Biochemist: The target is an antibiotic biosynthesis monooxygenase from Enterobacterales, possibly just one domain.

Target sequence: MIAVIFEVKIKPGKQARYLSLAADLKALLMDVEGFISIERFQSLSTEGKLLSLSWWETEEAFYNGR

Starting antibody Fv: VH: QVQLQESGPGLVKPSETLSLTCTVSGGSISSLFYLWGWIRQPPGKGLEWIGSIFFGGSTIYNPSLKSRVTISVDTSKNQFSLKMNSMTAADTAVYYCARQDLFRDEDGTLEPPNAIDYWGQGTLVTVSS VL: QSALTQPPSVSGAPGQRVAISCTGSSANLDAGTDIHWYQQLPRTAPKLLIYGDDDRPSGVPDRFSGSQSGTSASLVITGLQPEDEADYFCQSLIYGDLGNVFGTGTKVTVL

With each chain numbered sequentially, where is the site?

Structural biologist: It spans the target's hydrophobic helical face around L21, L25 and L28, a strand from F6 to K9, basic K11, K14 and R17, and the end residues G65 and R66. Every structure and outcome here is computed, with nothing measured in a lab.

Biochemist: The first design combines heavy-chain F55Q and L102M with light-chain L98Y. What happens?

Structural biologist: Originally, F55 touches target V32, L102 touches L25, and L98 lies against L21, D24 and L28. The combination is predicted to be deleterious. Q55 only grazes the target, M102 disengages and Y98 loses L28, suggesting poorer hydrophobic coverage.

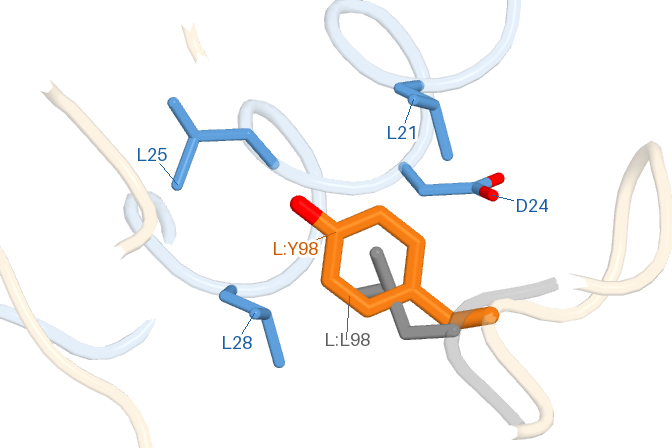
Light-chain L98Y near target L21, D24, L25 and L28, with the old side chain gray, the new orange and target residues blue. Throughout, dashed lines are the polar contacts of just the one model drawn; the description keeps to bonds found in a majority of the models.

Biochemist: What about heavy-chain F54Y and F103Y with light-chain G32I?

Structural biologist: F54 covers target L28 and V32, F103 meets L25, and G32 skims G13, K14 and R17. By the model, binding becomes less likely. Both tyrosines keep those contacts, while I32 has none and light-chain hydrogen bonds to K14 and D24 disappear. No single cause stands out.

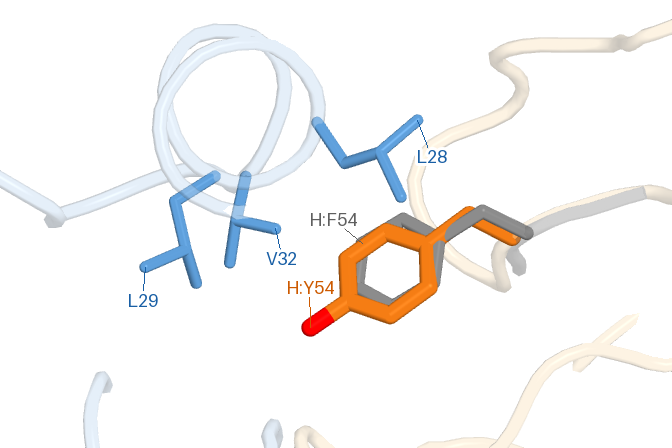
Heavy-chain F54Y beside target L28, L29 and V32.

Biochemist: And heavy-chain F33L and E111G with light-chain L98V?

Structural biologist: F33 rests on target R66, E111 brushes K9, and L98 sits on the helix. The prediction is deleterious. L33 loses contact, while G111 and V98 only graze the target. The smaller side chains probably fall short.

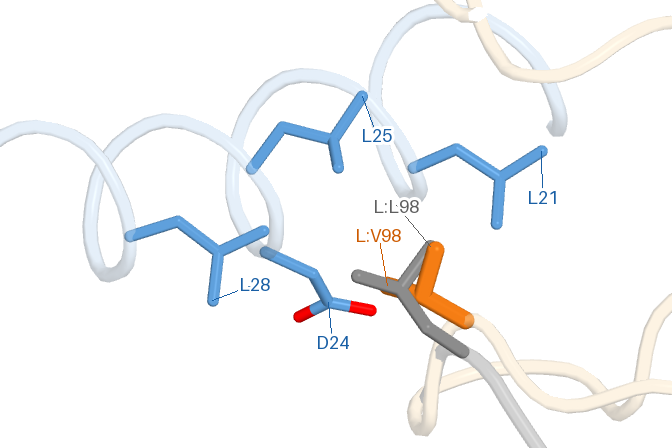
Light-chain L98V beside target L21, D24, L25 and L28.

Biochemist: How about heavy-chain S31A with light-chain G32D and Y95Q?

Structural biologist: S31 and G32 make glancing contacts, whereas Y95 in CDR-L3 lies against target R17 and S20. This design is modelled as less likely to bind. A31 and D32 stay peripheral and Q95 disengages, so losing the ring may matter.

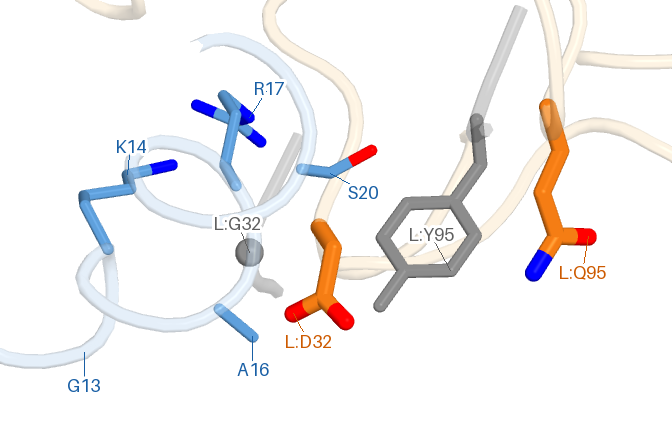
Light-chain G32D and Y95Q near target K14, R17 and S20.

Biochemist: What of heavy-chain F54L with light-chain G32R and D53T?

Structural biologist: F54 spans target L28 and V32, G32 skims the basic patch, and D53 pairs with K14. These swaps are predicted to be deleterious. L54 loses V32, and the salt bridge goes. Removing an acid while adding arginine plausibly suits this positive surface poorly.

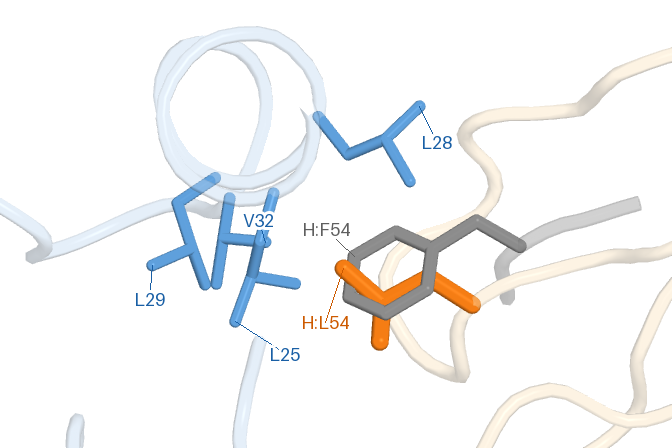
Heavy-chain F54L beside target L25, L28, L29 and V32.

Biochemist: Suppose the heavy chain takes S31N, L32I and N114D?

Structural biologist: S31 brushes target G65 and R66, L32 contacts V32, W56, F62 and G65, and N114 has no steady partner. The set is predicted to be beneficial and becomes the parent sequence. N31 stays peripheral, I32 trades V32 and F62 for L29, and D114 forms a salt bridge with R17. That charge pairing may help, though it isn't isolated.

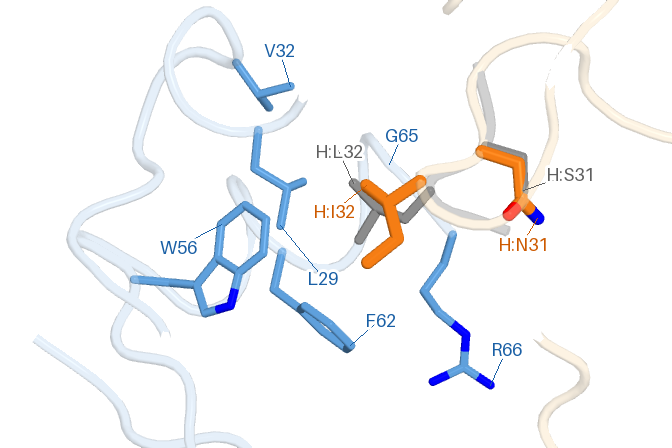
Heavy-chain L32I and S31N near target L29, W56, G65 and R66.

Biochemist: From there, heavy-chain N31L with light-chain L93E and L98F?

Structural biologist: N31 skims the target's end, L93 has a backbone hydrogen bond to R17, and L98 touches D24 and L28. Binding is far less likely, by the model. L31 nestles closer and E93 pairs with R17, while F98 exchanges L28 for L21. The contacts don't explain so large a drop.

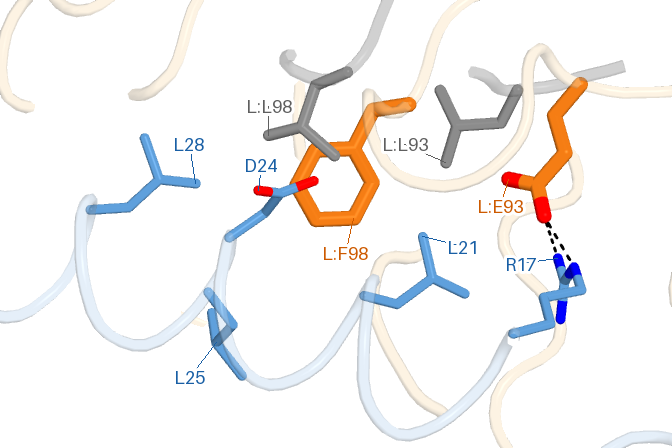
Light-chain L98F and L93E near target R17, L21, D24 and L28.

Biochemist: And heavy-chain L102S with light-chain I94W and Y95R?

Structural biologist: L102 grazes target L21, I94 lacks steady contact, and Y95 covers R17 and S20. The prediction is strongly deleterious. The antibody cannot be placed reliably, so its contacts are unknown. R95 might repel R17.

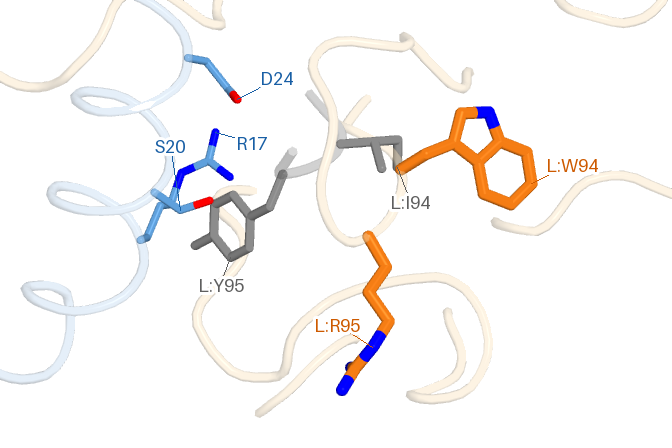
Light-chain Y95R and I94W, overlaid on the parent's pose, near target R17, S20 and D24.

Biochemist: What do heavy-chain F55I and L110F do?

Structural biologist: F55 covers target V32 and G65. L110, in CDR-H3, touches F6 and pairs backbone to backbone with E7 and K9. The model makes this design much less likely to bind. I55 loses V32, and F110 shifts to Y18, giving up the E7 bond. The strand pairing may depend on leucine's fit.

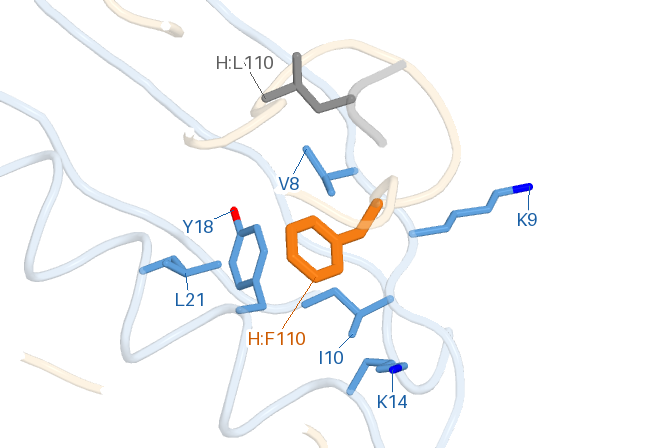
Heavy-chain L110F near target V8, K9 and Y18, with the old binder overlaid on the new pose.

Biochemist: And heavy-chain F55Y with T109V?

Structural biologist: F55 again meets target V32 and G65, and T109 rests against E7. Predicted to be beneficial, both swaps enter the parent sequence. The contacts are unchanged and offer no explanation, though valine's preference for strands could help.

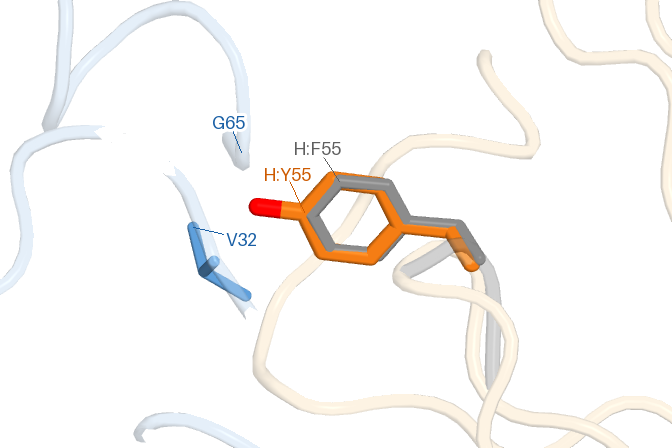
Heavy-chain F55Y beside target V32 and G65.

Biochemist: What about the heavy-chain reversions I32L and Y55F, plus light-chain Y95F?

Structural biologist: I32 touches target L29, W56, G65 and R66; Y55 meets V32 and G65; Y95 meets R17 and S20. The predicted effect is deleterious. L32 trades L29 and R66 for F62, F55 loses G65, and F95 keeps its partners. Isoleucine's shape or either hydroxyl could matter.

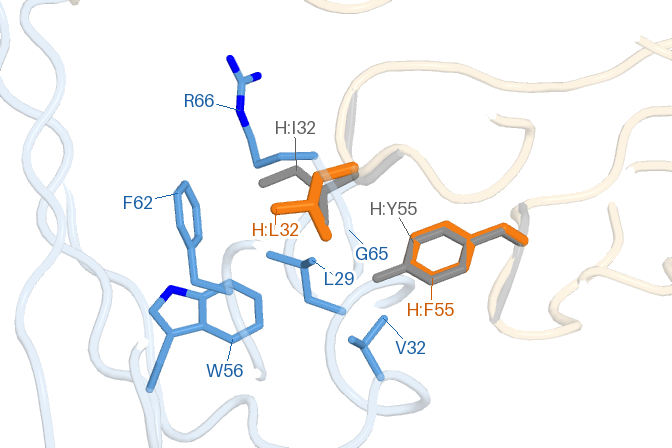
Heavy-chain I32L and Y55F near target L29, V32, F62 and G65.

Biochemist: How do heavy-chain F33Y, L102F and L110Y fare?

Structural biologist: F33 contacts target F6 and R66, L102 brushes L21, and L110 pairs with the strand. Modelled binding is less likely. Y33 hydrogen-bonds to R66 and F102 reaches L25 and L28, but Y110 loses the E7 bond, which may outweigh those gains.

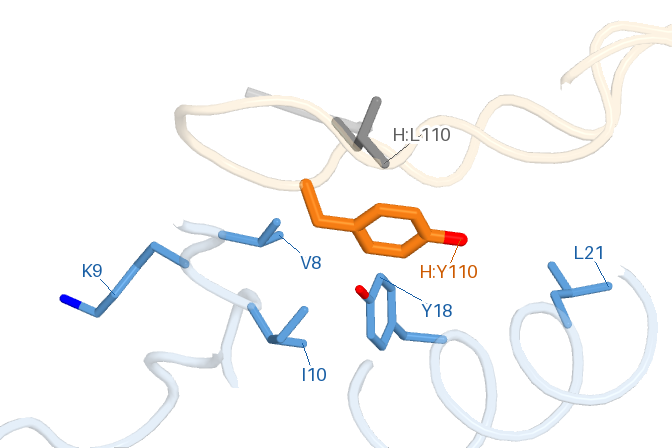
Heavy-chain L110Y near target K9, I10 and Y18, with the old binder overlaid on the new pose.

Biochemist: And heavy-chain I32L with L110A?

Structural biologist: I32 sits by target L29 and the chain's end, and L110 against F6. This pair is predicted to be strongly deleterious. L32 again loses L29 and R66, while A110 touches V8 and loses the E7 bond. Excess bulk thus seems not to be the only hazard at 110.

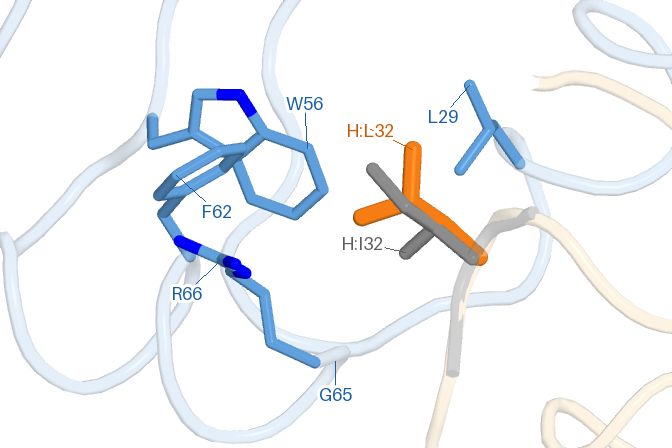
Heavy-chain I32L near target L29, W56, F62, G65 and R66.

Biochemist: What follows from heavy-chain Y55L and L110W with light-chain D55Q?

Structural biologist: Y55 covers target V32 and G65, L110 holds the strand, and D55 pairs with K11. By the model, binding is far less likely. All the new residues make only glancing contact, so lost packing, strand pairing and charge pairing may each contribute.

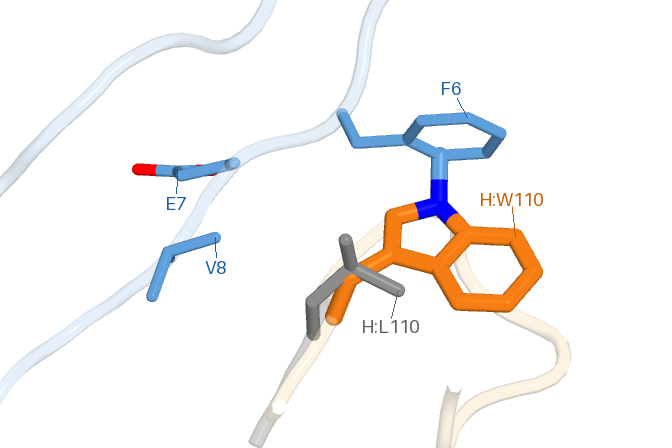
Heavy-chain L110W beside target F6, E7 and V8.

Biochemist: And heavy-chain Y55I and F103V with light-chain G32Y?

Structural biologist: Y55 lies on target V32 and G65, F103 spans Y18, L21 and L25, and G32 skims the basic patch. The prediction is strongly deleterious. Y32 gains A16, but I55 and V103 scarcely reach the target, probably leaving hydrophobic surface uncovered.

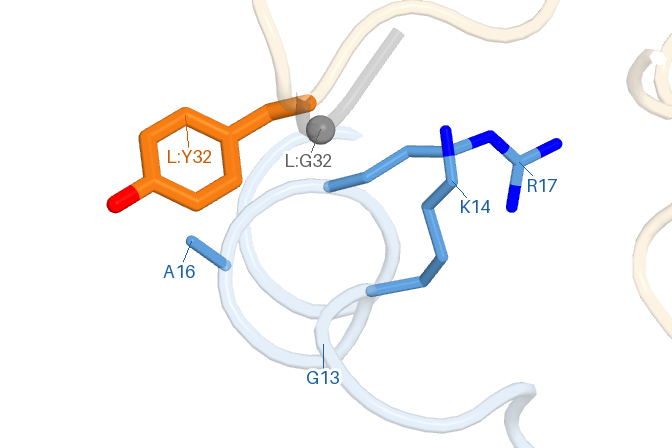
Light-chain G32Y near target G13, K14, A16 and R17.

Biochemist: What about heavy-chain P113V with light-chain G32Q and T33Y?

Structural biologist: P113 has no steady partner, G32 is peripheral, and T33 makes a backbone hydrogen bond to target K14. These swaps are predicted to be beneficial and are kept. V113 gains a backbone hydrogen bond to R17, and neighbouring P112 contacts Y18. Q32 stays peripheral and Y33 disengages. Removing proline may let CDR-H3 settle, though no swap is isolated.

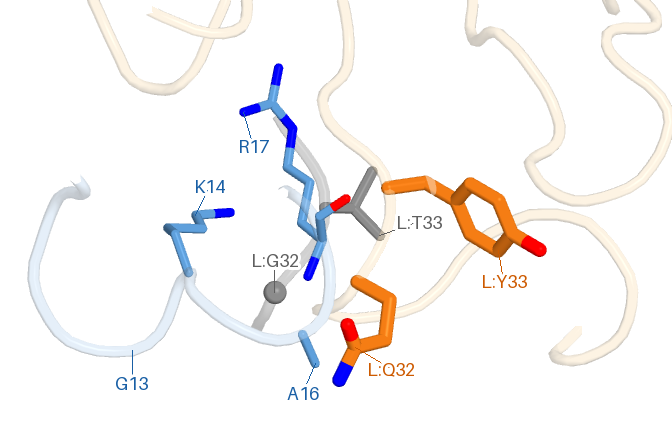
Light-chain G32Q and T33Y near target G13, K14, A16 and R17.

Biochemist: Which design is best overall?

Structural biologist: That one, which is predicted to be far more likely to bind than the start, with a confidently modelled interface. It carries heavy-chain S31N, L32I, F55Y, T109V, P113V and N114D, plus light-chain G32Q and T33Y.

Its sequence: VH: QVQLQESGPGLVKPSETLSLTCTVSGGSISNIFYLWGWIRQPPGKGLEWIGSIFYGGSTIYNPSLKSRVTISVDTSKNQFSLKMNSMTAADTAVYYCARQDLFRDEDGVLEPVDAIDYWGQGTLVTVSS VL: QSALTQPPSVSGAPGQRVAISCTGSSANLDAQYDIHWYQQLPRTAPKLLIYGDDDRPSGVPDRFSGSQSGTSASLVITGLQPEDEADYFCQSLIYGDLGNVFGTGTKVTVL

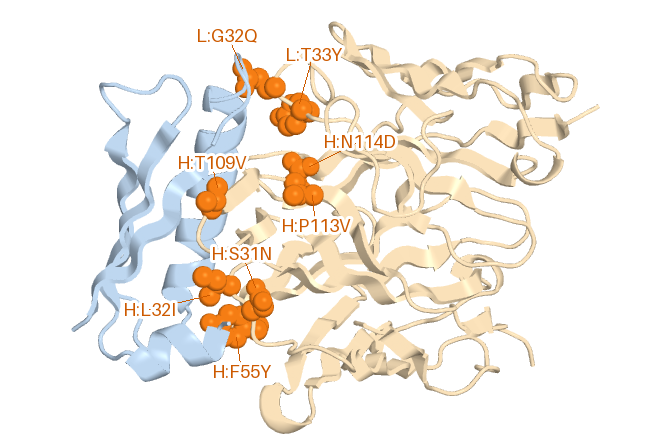
The final complex, with the target pale blue, the binder pale orange and changed side chains as orange spheres.

Biochemist: So what does this target want?

Structural biologist: The predictions favor CDR-H3 backbone pairing with target E7 and K9, with valine at heavy-chain 109 and leucine at 110. They favor aromatics at heavy-chain 33, 54, 55 and 103, isoleucine at heavy-chain 32 and leucine at light-chain 98 to cover the hydrophobic face and the target's end. The basic patch suits aspartates at heavy-chain 114 and light-chain 34, 53 and 55, with light-chain Y95 against R17.

Since the swaps come in groups, these preferences are inferences. The predictions argue against resizing heavy-chain L110 or light-chain L98, stripping those aromatic rings, or removing acids that face the target's lysines.